Nanobody variants against a Sulfuriferula polyketide cyclase

A loop tryptophan marks this site on the Sulfuriferula polyketide cyclase, alongside a strand tyrosine and several acidic side chains. All structures and binding effects described here are computed predictions rather than measurements.

Target sequence: MDWSHIIIPEIPVAAILQHCTLANLPRLCTDVYHVEDIVADGSTARTECLWGVFELECRPIRNGIRYALTSCPNAFQWTVTSRHGETVVHGSINQMTPDPEFAESIAEFLQNFHSGLRQQAHRNDNPPSEP

Starting nanobody: QVQLQESGGGLVQPGGSLRLSCAASGSGFRVLIMGWYRQVPGKERELVATIYLFGATVFADSARGRFTISRGNAKNTVYLQMNNLKPEDTAVYYCWSLTRSGRRTSTWGQGTQVTVSS

Numbering is sequential along each chain. Binder Tyr52, Leu53 and Phe54 in CDR2 gather around target Leu50 and Trp51, while binder Ile33, Leu98 and Arg104 lie against target Tyr33. Binder Arg30, Lys75 and Arg100 form salt bridges. Swaps are always in the binder, and each variant is compared with the baseline, the best design so far.

Swapping isoleucine 33 to leucine, tyrosine 52 to lysine and phenylalanine 54 to tyrosine gives a large predicted loss. No reliable pose emerges. Binder Tyr52 in the baseline hydrogen-bonds to target Glu48 and lies across target Leu50, Trp51 and Gly52. Lysine could complement the acid but lacks a flat ring, which may contribute.

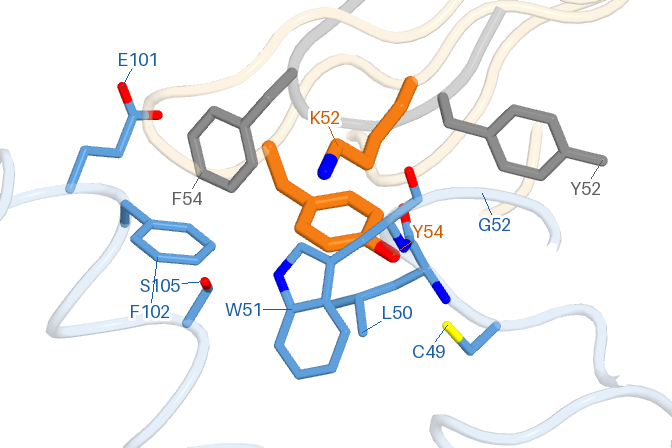
Phenylalanine 54 to tyrosine and tyrosine 52 to lysine, overlaid on the earlier pose near target Trp51 and Phe102, with old side chains gray, new ones orange and target residues blue. The close-ups each come from a single predicted structure, whose polar contacts are dashed; the description keeps to bonds found in a majority of the models.

With arginine 30 to serine and tyrosine 52 to asparagine, the nanobody is predicted to bind much worse. Its placement is uncertain. Serine cannot reproduce the CDR1 salt bridge to target Glu108, and asparagine offers far less packing surface than tyrosine.

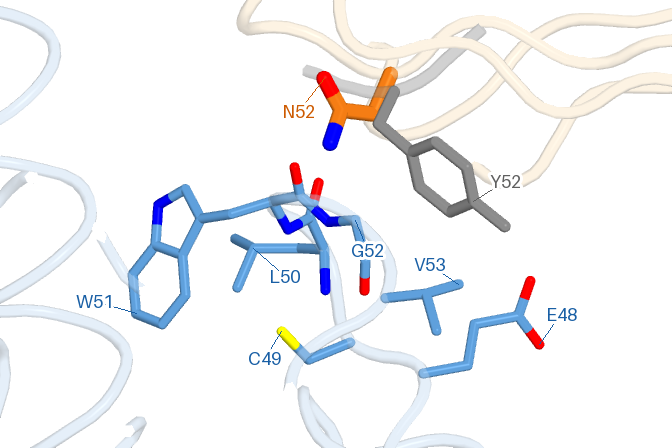
Tyrosine 52 to asparagine, overlaid on the earlier pose beside target Glu48 and Trp51.

Arginine 30 to lysine, leucine 53 to histidine and valine 58 to leucine together bring a large predicted loss. No dependable structure results. Binder Leu53 normally rests on target Leu50, and their backbones share a hydrogen bond, an arrangement a polar ring might disturb. Binder Val58 only grazes target Val53.

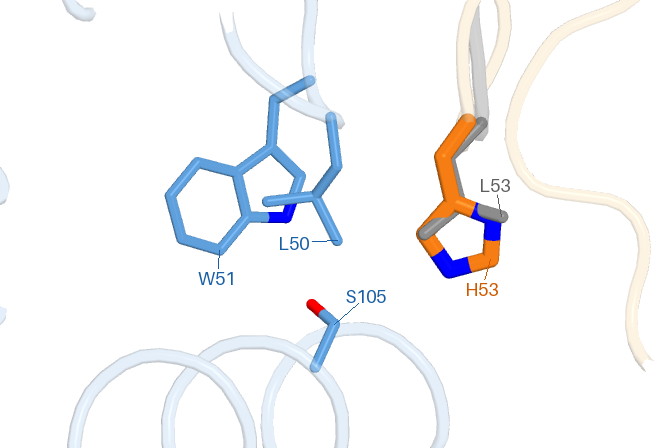
Leucine 53 to histidine near target Leu50 and Trp51.

The variant with arginine 30 to histidine, leucine 32 to tyrosine and arginine 104 to tyrosine is predicted to bind far worse. Its pose is unresolved. Two positive charges leave an interface with an acidic target, putting at risk the bridge to target Glu108 and the hydrogen bond from binder Arg104 to the backbone of target Thr30.

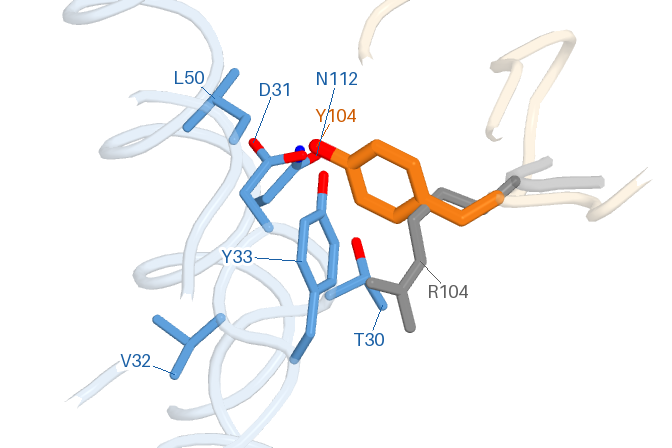
Arginine 104 to tyrosine, overlaid on the earlier pose near target Thr30 and Tyr33.

A combination of arginine 30 to lysine, phenylalanine 54 to tryptophan and arginine 100 to serine produces a large predicted loss. The model finds no convincing pose. Serine cannot replace the CDR3 salt bridges to target Asp31 and Glu108, and tryptophan may crowd the space among target Trp51, Glu101, Phe102 and Ser105.

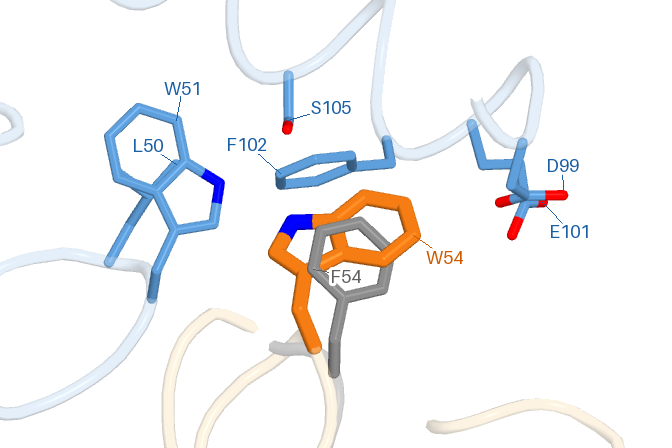
Phenylalanine 54 to tryptophan near target Trp51 and Phe102.

Isoleucine 33 to valine with leucine 98 to phenylalanine yields a predicted gain, and both swaps enter the baseline. Both positions still contact target Tyr33, and the valine also meets target Leu50. Trimming one hydrophobic side chain while enlarging the other may improve the fit around the tyrosine, though neither swap is tested alone.

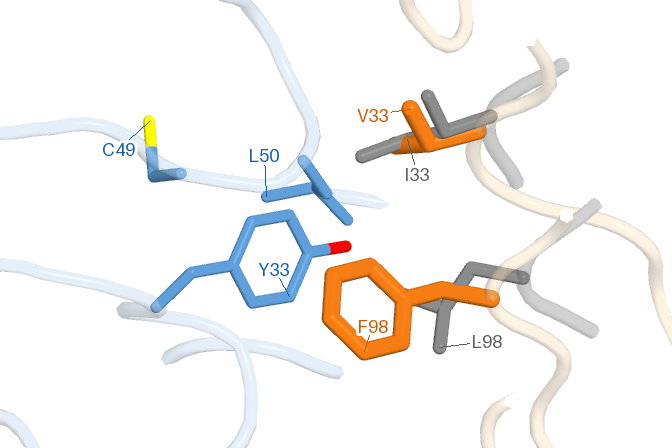
Isoleucine 33 to valine and leucine 98 to phenylalanine beside target Tyr33 and Leu50.

After leucine 53 to tyrosine and phenylalanine 54 to threonine, predicted binding is much worse. No trustworthy pose remains. A bulky ring replaces the leucine against target Leu50, while a short polar side chain replaces the ring against target Trp51 and Phe102. Either could unseat CDR2.

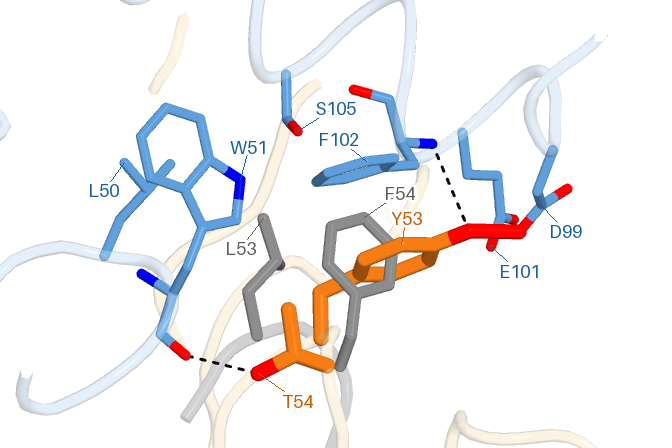
Leucine 53 to tyrosine and phenylalanine 54 to threonine near target Leu50, Trp51 and Phe102.

The variant carrying arginine 30 to lysine, phenylalanine 54 to methionine and alanine 56 to glutamine is predicted to bind better and becomes the baseline. Binder Arg30 had come to bridge target Glu101 as well as Glu108, and lysine keeps only the latter. Methionine retains just the target Phe102 contact, while binder Lys75 in the framework gains packing against target Glu101. Where alanine merely brushed target Trp51, glutamine lies on target Gly52 and hydrogen-bonds to the backbone of target Val53. That bond may offset the lost contacts, but the credit is shared. The lysine's presence here suggests that its companion swaps drove the earlier losses.

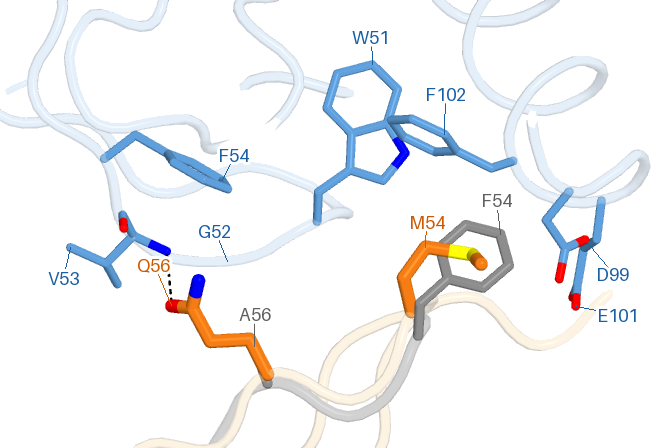
Phenylalanine 54 to methionine and alanine 56 to glutamine near target Gly52, Val53 and Phe102.

A variant with lysine 30 to isoleucine, tyrosine 52 to alanine and arginine 104 to leucine shows a large predicted loss. It cannot be placed reliably. The swaps remove the groups that bond to target Glu108, Glu48 and Thr30, respectively, so the cause may be cumulative.

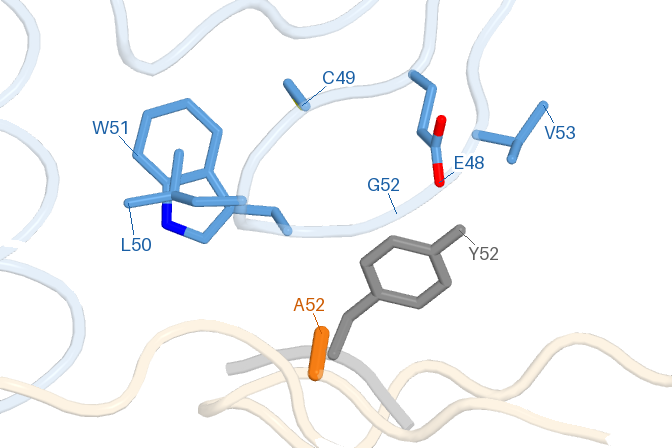
Tyrosine 52 to alanine, overlaid on the earlier pose beside target Glu48 and Trp51.

Combining leucine 32 to isoleucine, leucine 53 to phenylalanine and arginine 100 to lysine leads to far worse predicted binding. Binder Ile32 picks up target Leu50. Binder Phe53 keeps the backbone hydrogen bond but packs against target Glu101 and Ser105 instead of Leu50 and Trp51, a seemingly poorer setting for a nonpolar ring. Binder Lys100 bridges only target Glu108, whereas arginine's broader charged group also reached Asp31.

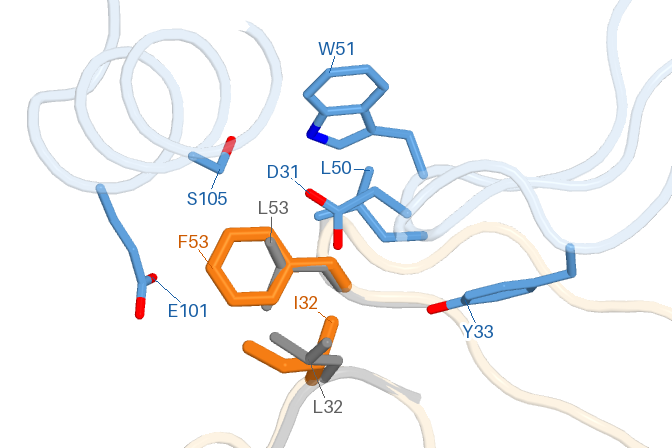
Leucine 53 to phenylalanine and leucine 32 to isoleucine near target Leu50, Glu101 and Ser105.

Leucine 32 to phenylalanine, phenylalanine 98 to tyrosine and arginine 100 to aspartate give a predicted loss. Binder Phe32 reaches target Leu50, and binder Tyr98 stays on target Tyr33. The aspartate makes no lasting contact, so forfeiting the bridges to target Asp31 and Glu108 is a plausible cause.

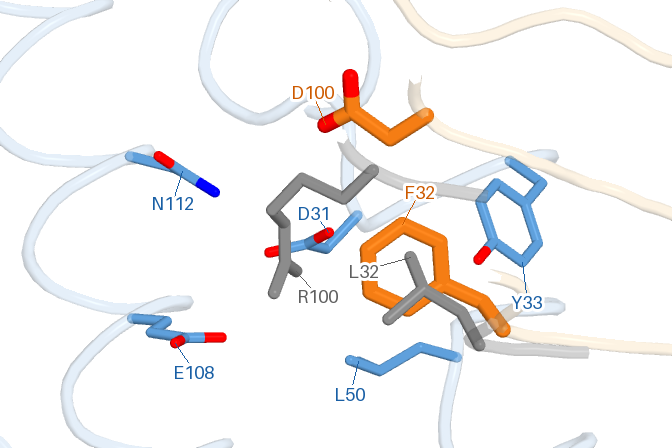
Arginine 100 to aspartate and leucine 32 to phenylalanine near target Asp31, Leu50 and Glu108.

With glycine 28 to asparagine, phenylalanine 98 to isoleucine and serine 101 to glycine comes a predicted gain, and all three are carried forward. Isoleucine sits on target Tyr33 as phenylalanine did, binder positions 28 and 101 have no stable contact before or after, and binder Arg104 loses its hydrogen bond to target Thr30. The contacts do not explain the improvement.

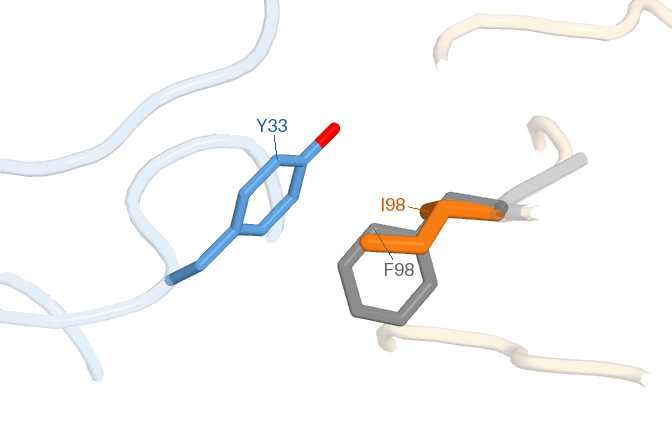
Phenylalanine 98 to isoleucine beside target Tyr33.

Valine 33 to arginine, tyrosine 52 to methionine and arginine 104 to glycine are together predicted to make binding much worse. The pose becomes uncertain. Around target Tyr33, a long charged side chain replaces a compact one and another disappears, while methionine cannot reproduce the hydrogen bond to target Glu48.

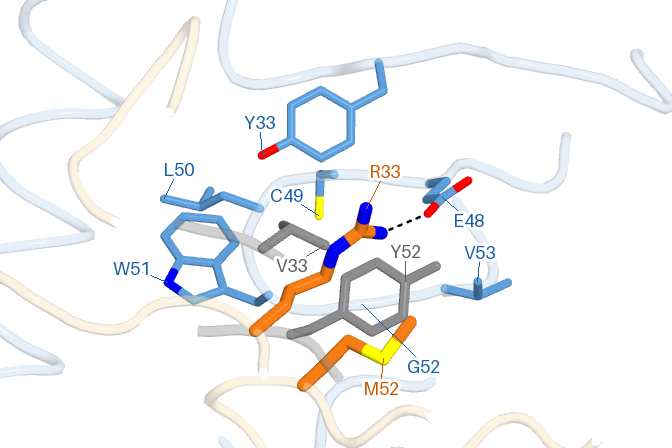
Tyrosine 52 to methionine and valine 33 to arginine near target Tyr33, Glu48 and Trp51.

For tyrosine 52 to leucine, arginine 100 to serine and arginine 103 to leucine, the result is a large predicted loss. No pose is well supported. Binder Arg103 has no persistent target contact, so suspicion falls on the other two swaps, which give up bonds to target Glu48, Asp31 and Glu108.

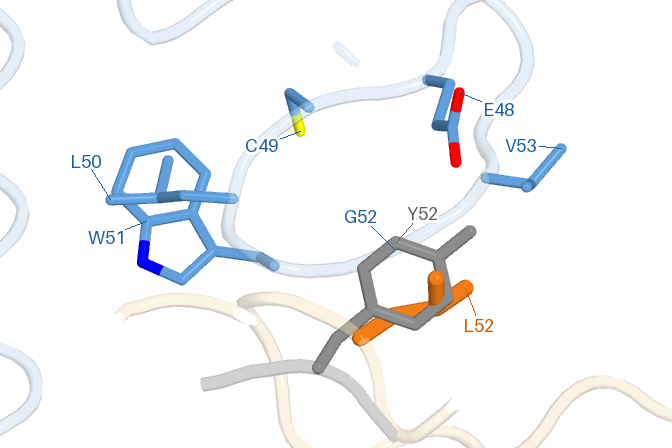
Tyrosine 52 to leucine, overlaid on the earlier pose beside target Glu48 and Leu50.

Swapping leucine 32 to phenylalanine, tyrosine 52 to serine and arginine 100 to tyrosine is predicted to leave binding far worse. Placement is again unreliable. Binder Leu32 rests on target Leu50 in this baseline, a contact phenylalanine made earlier. The likelier problems are that serine supplies a hydroxyl without tyrosine's reach, and that binder position 100 loses its charge.

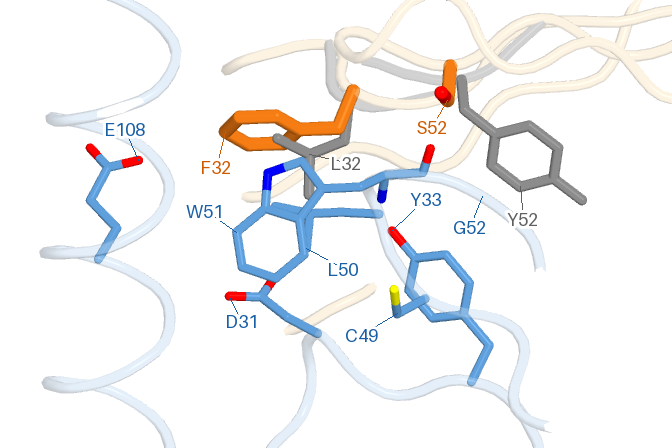
Tyrosine 52 to serine and leucine 32 to phenylalanine, overlaid on the earlier pose near target Leu50 and Trp51.

The best design overall carries Asn28, Lys30, Val33, Met54, Gln56, Ile98 and Gly101. It is predicted to bind far better than the starting nanobody, with a confidently modelled interface.

Final nanobody: QVQLQESGGGLVQPGGSLRLSCAASGSNFKVLVMGWYRQVPGKERELVATIYLMGQTVFADSARGRFTISRGNAKNTVYLQMNNLKPEDTAVYYCWSITRGGRRTSTWGQGTQVTVSS

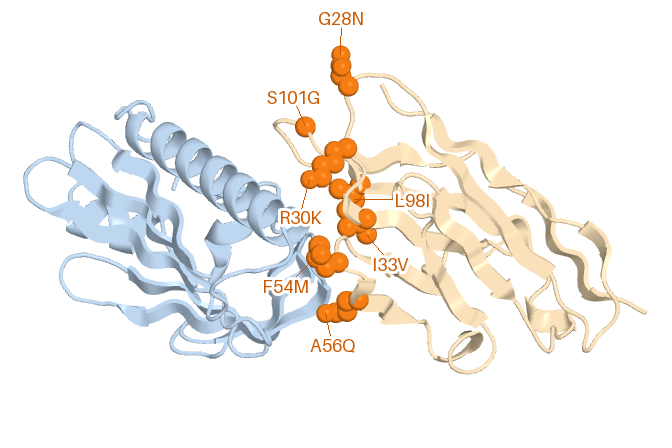
The whole final complex, with the target pale blue, the binder pale orange and side chains that differ from the start as orange spheres.

For this target, the predictions favor keeping binder Tyr52, whose ring covers target Leu50 to Gly52 and whose hydroxyl suits target Glu48. Every variant replacing it shows a large predicted loss, although always alongside other swaps. They also favor leucine over rings at binder position 53, with methionine at 54 against target Phe102 and glutamine at 56 bonding to the backbone of target Val53. Target Tyr33 appears to suit compact hydrophobic partners, binder Val33 and Ile98, with binder Arg104 alongside and binder Leu32 on nearby target Leu50.

The acidic residues favor positive partners: binder Arg100 spanning target Asp31 and Glu108, binder Lys30 at target Glu108, and binder Lys75 at target Glu101. The predictions argue against removing or reversing these charges, enlarging binder position 53, or giving up the tyrosine at binder position 52.